Tuning a nanobody against a bacterial SnoaL-like domain

A lone tyrosine, set in a strand near the end of the chain, stands out in a binding site otherwise rich in proline, glycine and aliphatic residues. The target is a bacterial SnoaL-like domain-containing protein, and the binder is a nanobody. Every structure and outcome here comes from computation, with no affinity measured.

Target sequence: MSVVDIEAFNADWLKAWSDKDTERLVSFYSEDTVYMDPQTAGGLKGRGALRTYLQGLFGATPEMVYVPEAVWVIEGGFCGRWICTVGPDGAGGKLRGFDLVLLKDGEITHNEVYVHQLPA

Starting nanobody: QVQLVESGGGLVQPGGSLRLSCAASGFTISDYFMSWVRQAPGEGFEWVSSIFKDGDTFDGDSAKGRFTTSRDDAKNTLYLQMSNLQPEDTGVYYCATLISDEYGNAYLSWGQGTQVTVSS

Numbering runs sequentially along each chain, not by an antibody scheme. The nanobody's CDR1 and CDR2 face target loops around Pro62 and Pro88, its framework covers the helix at Ala60, and CDR3 reaches Pro38, Gln39 and the strand bearing Tyr114. Each variant is made from the working design, the best so far, and compared with it.

Does glycine in place of Leu108 compromise binding? Yes, the prediction is for weaker binding. This CDR3 leucine rests against the target's Gln39 and hydrogen-bonds to it through the backbone, whereas the variant cannot be placed reliably on the target. Glycine removes the side chain and loosens the backbone, either of which could unsettle the contact. Leucine stays.

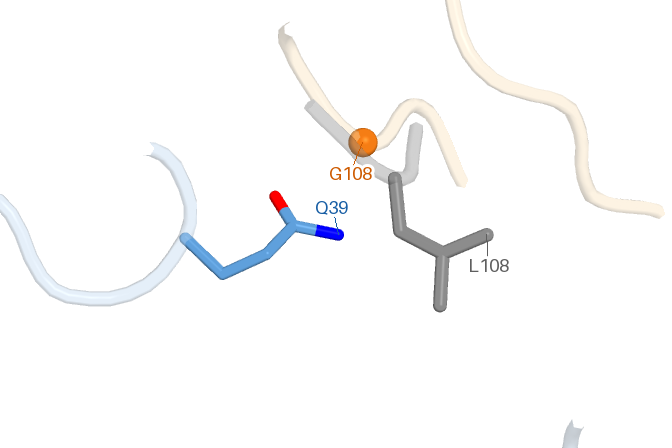
Glycine in place of Leu108, laid onto the earlier pose near the target's Gln39, with the old side chain gray, the new residue orange and the target blue. Dashes in these pictures mark polar contacts in a single prediction; the description keeps to bonds found in a majority of the models.

A replacement must at least equal the working design, so does methionine in place of Ala106 clear that bar? No, it is predicted to fall short. Ala106 in CDR3 touches the target's Val115, and their backbones share a hydrogen bond. With methionine, no dependable binding geometry emerges. Backbones this close may leave little room for a long side chain, and alanine is retained.

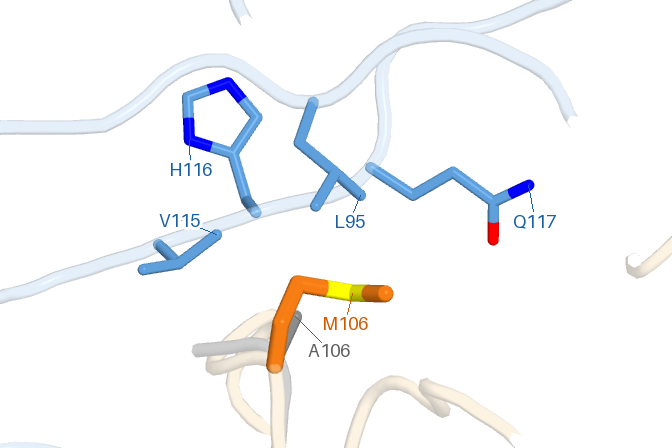
Methionine in place of Ala106, with the target's Leu95, Val115, His116 and Gln117.

Would alanine in place of both Tyr107 and Ser109 be expected to raise or lower binding? Lower it, most likely. In CDR3, Tyr107 lies against the target's Pro38 while Ser109 only grazes Gln39, and the variant's position is uncertain. Aromatic rings pair well with proline, so losing that surface is a plausible cause, though the edits are not separated. Neither is kept.

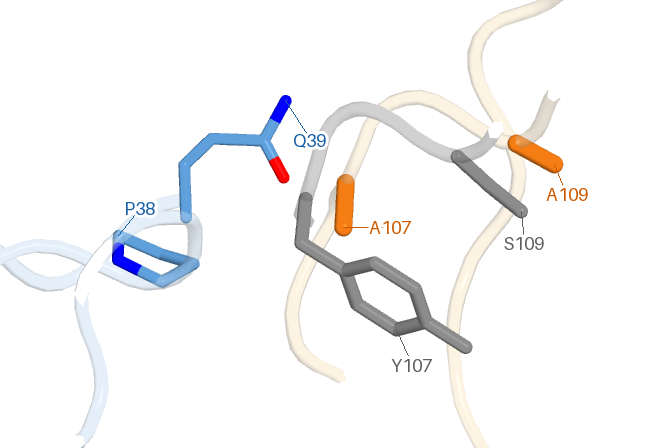
Alanine in place of Tyr107 and Ser109, with the target's Pro38 and Gln39.

With glutamine in place of Asn105, does the nanobody bind less or more avidly? Much more avidly, by prediction. The CDR3 asparagine only brushes the target's Tyr114 and Val115. Glutamine settles against Pro38 and Tyr114 and forms a hydrogen bond to the backbone of Val115. Its extra methylene appears to bring the same amide group within reach of a partner. This variant becomes the working design.

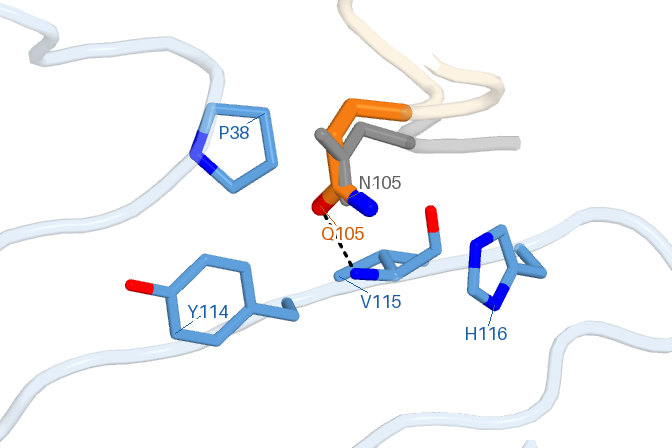
Glutamine in place of Asn105, with the target's Pro38, Tyr114, Val115 and His116.

Would a variant with asparagine in place of Gln105 and phenylalanine in place of Tyr107 bind less well? Yes, far less well in the model. Both original residues contact the target's Pro38, with Gln105 also engaging Tyr114 and Val115, but the variant has no trustworthy pose. Undoing the glutamine gain probably explains much of the drop, while the cost of the missing hydroxyl is unknown. Both edits are dropped.

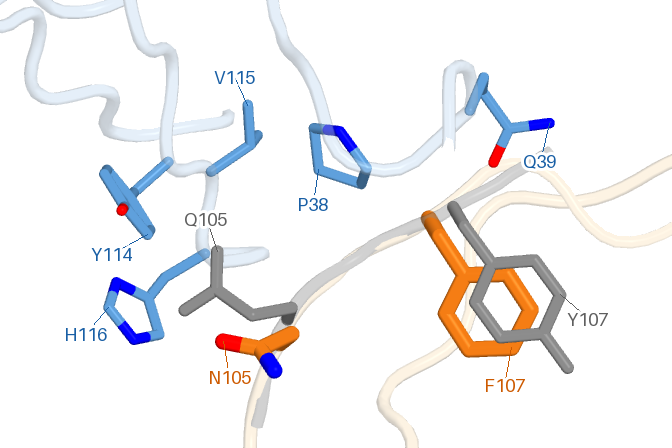
Asparagine in place of Gln105 and phenylalanine in place of Tyr107, with the target's Pro38, Gln39, Tyr114, Val115 and His116.

What happens when the binder carries tyrosine in place of Gln105 and serine in place of Leu108? Predicted binding deteriorates sharply. The original residues hydrogen-bond to the target's Val115 and Gln39 respectively, and the modelling cannot settle where the variant sits. A rigid ring may be a poor substitute for the slender amide, and serine offers less nonpolar surface than leucine. Either could matter, and the working design stands.

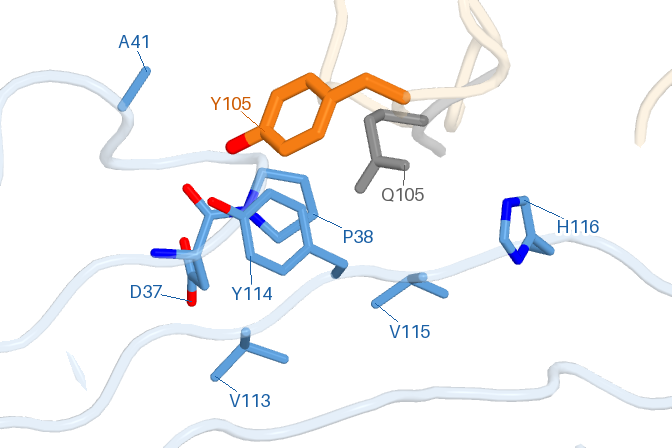
Tyrosine in place of Gln105, with target residues including Pro38, Tyr114 and Val115.

Is binding compromised by histidine in place of Phe33 together with glycine in place of Ala106? Yes, severely, according to the prediction. Phe33 in CDR1 covers the target's Pro62, Val86 and Gly92, while Ala106 lies along Val115. The variant finds no convincing placement. A polar ring may suit that nonpolar patch badly, and glycine may make the backbone pairing less secure. Neither edit goes forward.

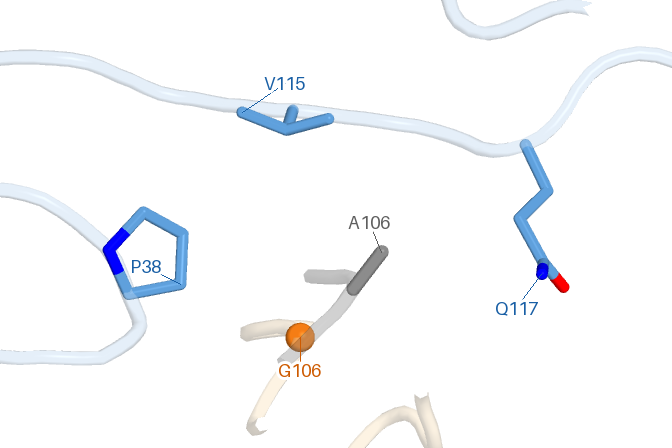
Glycine in place of Ala106, laid onto the earlier pose, with the target's Pro38, Val115 and Gln117.

Does asparagine in place of Gly104, with phenylalanine in place of Tyr107, at least match the working design? No, its computed binding is weaker. Gly104 in CDR3 scarcely meets the target, whereas asparagine hydrogen-bonds to the target's Gln117 backbone. However, Phe107 now only skims Pro38 and Gln39, and the binder's Gln105 loses its bond to Val115. The binder's Phe45 and Leu98 also lose contacts, though Phe52 gains some. The new bond seems not to repay these losses, and the pair is set aside.

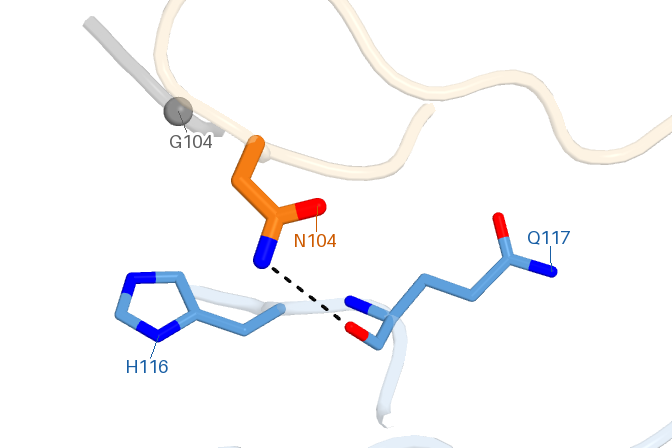
Asparagine in place of Gly104, with the target's His116 and Gln117.

Should tyrosine in place of Phe58 and tryptophan in place of Leu98 raise or lower binding? Most likely raise it, and by a lot. In CDR2, Tyr58 keeps the contact with the target's Pro88 and adds Pro62, while neighboring Phe52 also reaches Pro88. In CDR3, Trp98 trades packing against the target's Gln117 for Met64, keeping Leu95 and a backbone hydrogen bond to Gln117. The broad indole plausibly covers this hydrophobic patch better, although neither edit is tested alone. Both enter the working design.

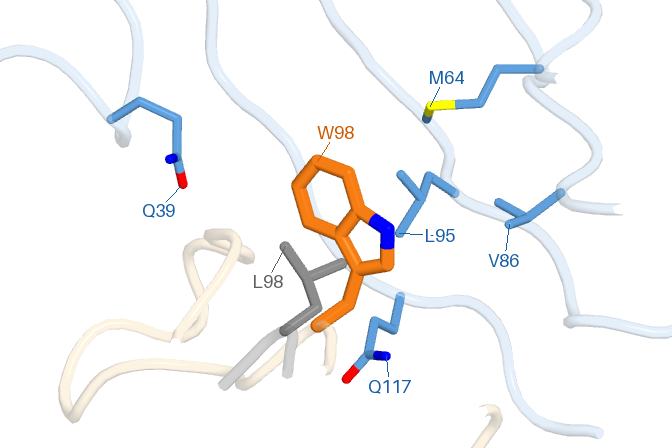
Tryptophan in place of Leu98, with the target's Gln39, Met64, Val86, Leu95 and Gln117.

Is a variant with leucine in place of Phe52 and histidine in place of Ser100 a more or less avid binder? Much less avid, the model suggests. Leu52 retains the target's Ala91 but gives up Pro88. In CDR3, Ser100 hydrogen-bonds to the target's Gln117, which histidine hardly reaches, and the backbone bond from the binder's Trp98 to Gln117 disappears too. The bulkier histidine may disturb this polar arrangement, though its share is not isolated. The pair is discarded.

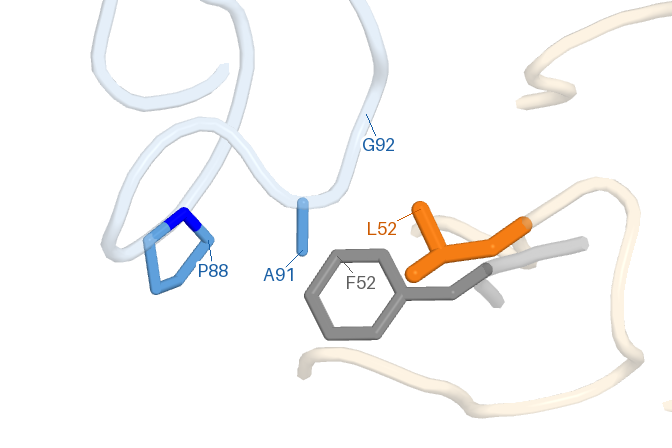
Leucine in place of Phe52, with the target's Pro88, Ala91 and Gly92.

Would isoleucine in place of Gln105 and histidine in place of Leu108 make the nanobody bind less well? Yes, less well as modelled. Isoleucine still touches the target's Pro38 but loses Tyr114, and its side chain cannot hydrogen-bond to Val115. His108 preserves the backbone bond to the target's Gln39 and adds side-chain contact there. The missing amide looks the likelier cause, and the working design is unchanged.

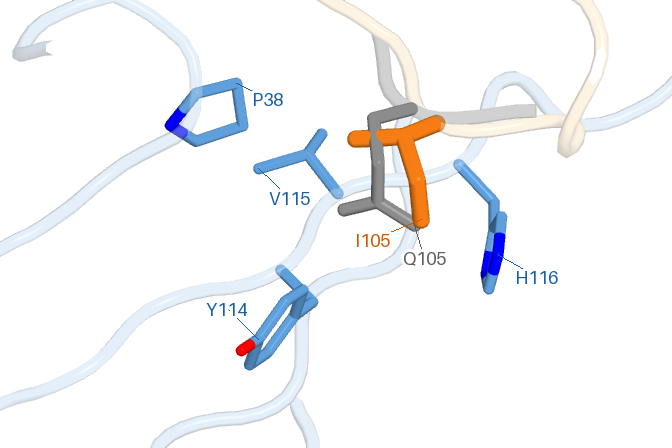
Isoleucine in place of Gln105, with the target's Pro38, Tyr114, Val115 and His116.

What becomes of binding with tryptophan in place of Tyr58 and tyrosine in place of Ala106? It probably deteriorates a great deal. Yet Trp58 adds the target's Glu63 and Gly87, and Tyr106 keeps the backbone pairing with Val115 while reaching Leu95 and hydrogen-bonding to Gln117. The binder's Trp98, however, loses its own bond to Gln117. The larger rings may displace a better arrangement, but the contacts do not fully explain so large a fall. Neither is adopted.

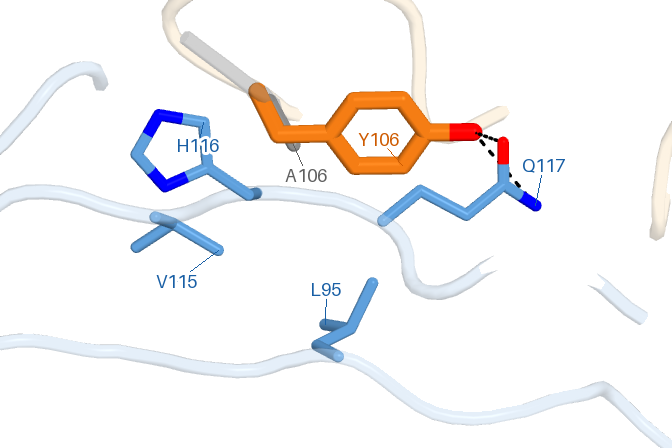
Tyrosine in place of Ala106, with the target's Leu95, Val115, His116 and Gln117.

Do lysine in place of Tyr107 and phenylalanine in place of Leu108 compromise binding? No, predicted binding stays about the same. Lysine keeps the target's Pro38 and adds Gln39, perhaps using its long aliphatic stem. Phe108 preserves the backbone bond to Gln39 and lies against Gln39, Ala60 and Thr61, while the binder's Tyr58 loses Pro62. Both positions seem to tolerate other sizeable side chains, but without a gain the working design stays.

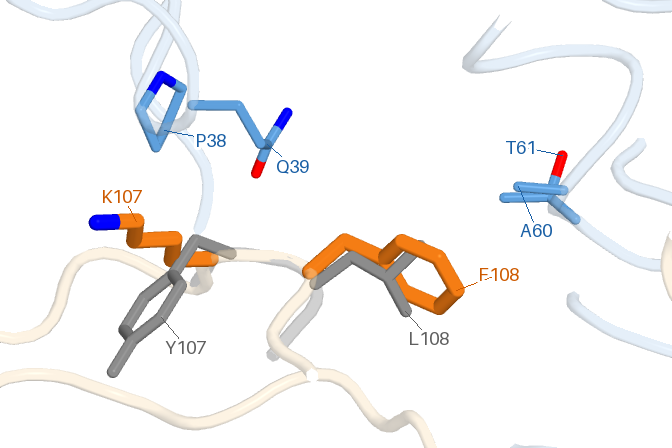
Lysine in place of Tyr107 and phenylalanine in place of Leu108, with the target's Pro38, Gln39, Ala60 and Thr61.

Is the variant with tyrosine in place of Phe33 at least as good as the working design? No, it is predicted to fall far short. Tyrosine touches the same target residues, Pro62, Val86 and Gly92, and the binder's Tyr58 slips off Pro62. That small shift hardly accounts for the result. One possibility is that the added hydroxyl is crowded or lacks a partner in these nonpolar surroundings. Phenylalanine remains.

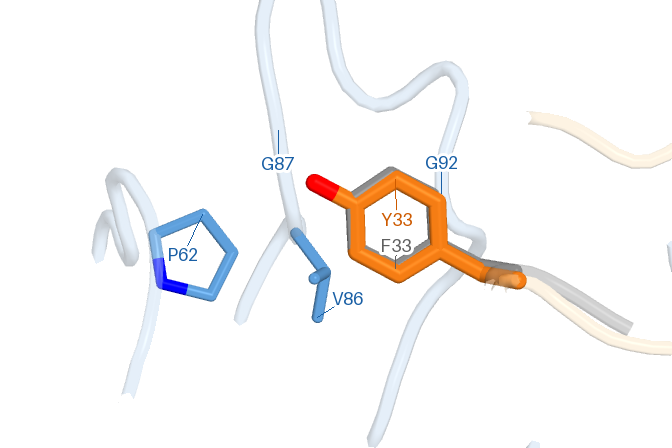
Tyrosine in place of Phe33, with the target's Pro62, Val86, Gly87 and Gly92.

Are methionine in place of Phe33 and arginine in place of Tyr58 likely to raise or lower binding? The expectation is that they lower it. Methionine retains the target's Pro62, Val86 and Gly92. Arginine keeps Pro88 but loses Pro62, and the binder's Phe52 picks up Gly87. Two flexible chains may fit this proline-rich surface less snugly than two flat rings, and both edits are left behind.

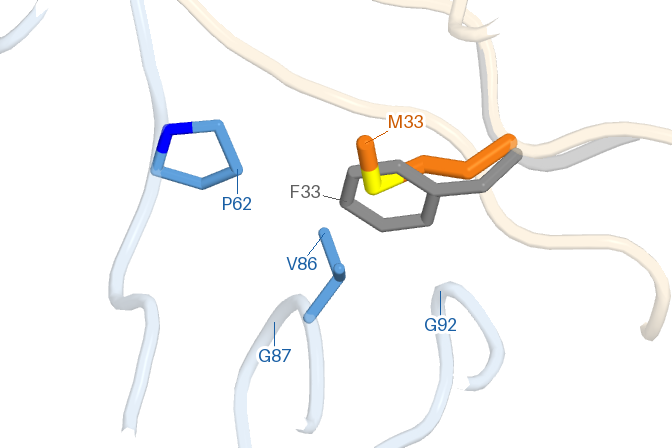
Methionine in place of Phe33, with the target's Pro62, Val86, Gly87 and Gly92.

With asparagine in place of Phe52 and histidine in place of Tyr107, is binding less or more avid? More avid, as computed. His107 contacts the target's Gln39 as well as Pro38. Asn52 gives up Pro88 and only grazes Ala91, but the binder's Phe33 gains Gly87 and Ala91, and Tyr58 also gains Ala91. Meanwhile the binder's Trp47 loses Ala60 and Tyr58 loses Pro62. The smaller residue may let neighboring rings close in, though the credit cannot be divided. Both edits join the working design.

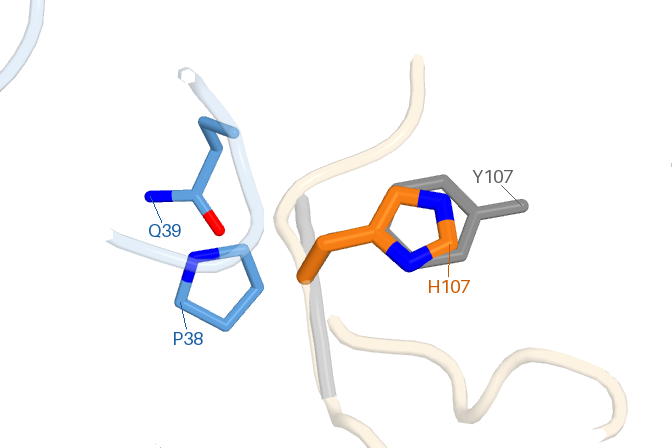
Histidine in place of Tyr107, with the target's Pro38 and Gln39.

This last variant is the best overall, carrying Asn52, Tyr58, Trp98, Gln105 and His107. Its interface is modelled with confidence, and it is predicted to bind far better than the starting nanobody.

Final nanobody: QVQLVESGGGLVQPGGSLRLSCAASGFTISDYFMSWVRQAPGEGFEWVSSINKDGDTYDGDSAKGRFTTSRDDAKNTLYLQMSNLQPEDTGVYYCATWISDEYGQAHLSWGQGTQVTVSS

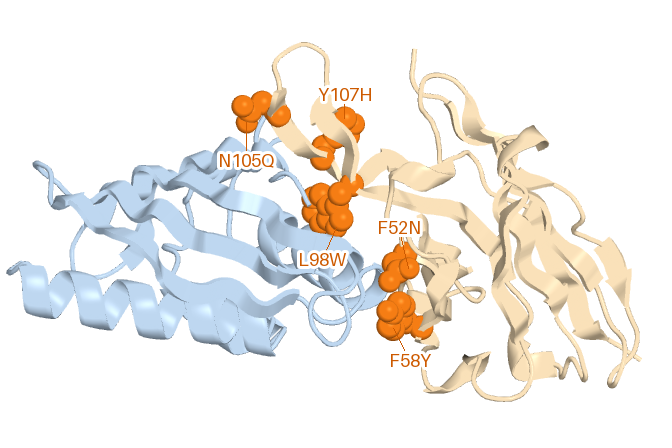
The final complex, with the target pale blue, the binder pale orange and side chains that differ from the start as orange spheres.

The predictions favor a binder that combines nonpolar packing with well-placed backbone hydrogen bonds. In CDR3, they favor glutamine at 105, long enough to meet the target's Tyr114 and bond to Val115, and a small alanine at 106 for the backbone pairing. Tryptophan at 98 covers the target's Met64 and Leu95, and the best design keeps the small, polar Ser100. Positions 107 and 108 accept several sizeable side chains, with histidine and leucine serving against the target's Pro38 and Gln39.

Elsewhere, the predictions favor phenylalanine at 33 against the target's Val86 and Gly92, and tyrosine at 58 against Pro88, while position 52 need not be aromatic. The framework's Val37, Phe45, Trp47 and Trp110, never varied, supply nonpolar cover around the target's Ala60, and Trp47 bonds backbone to backbone with Gly59. The predictions disfavor a hydroxyl on the ring at 33, bulk at 106, glycine at 108, and combinations that sacrifice the hydrogen bond from Gln105 to the target's Val115 or from Trp98 to its Gln117, even when they add contacts elsewhere.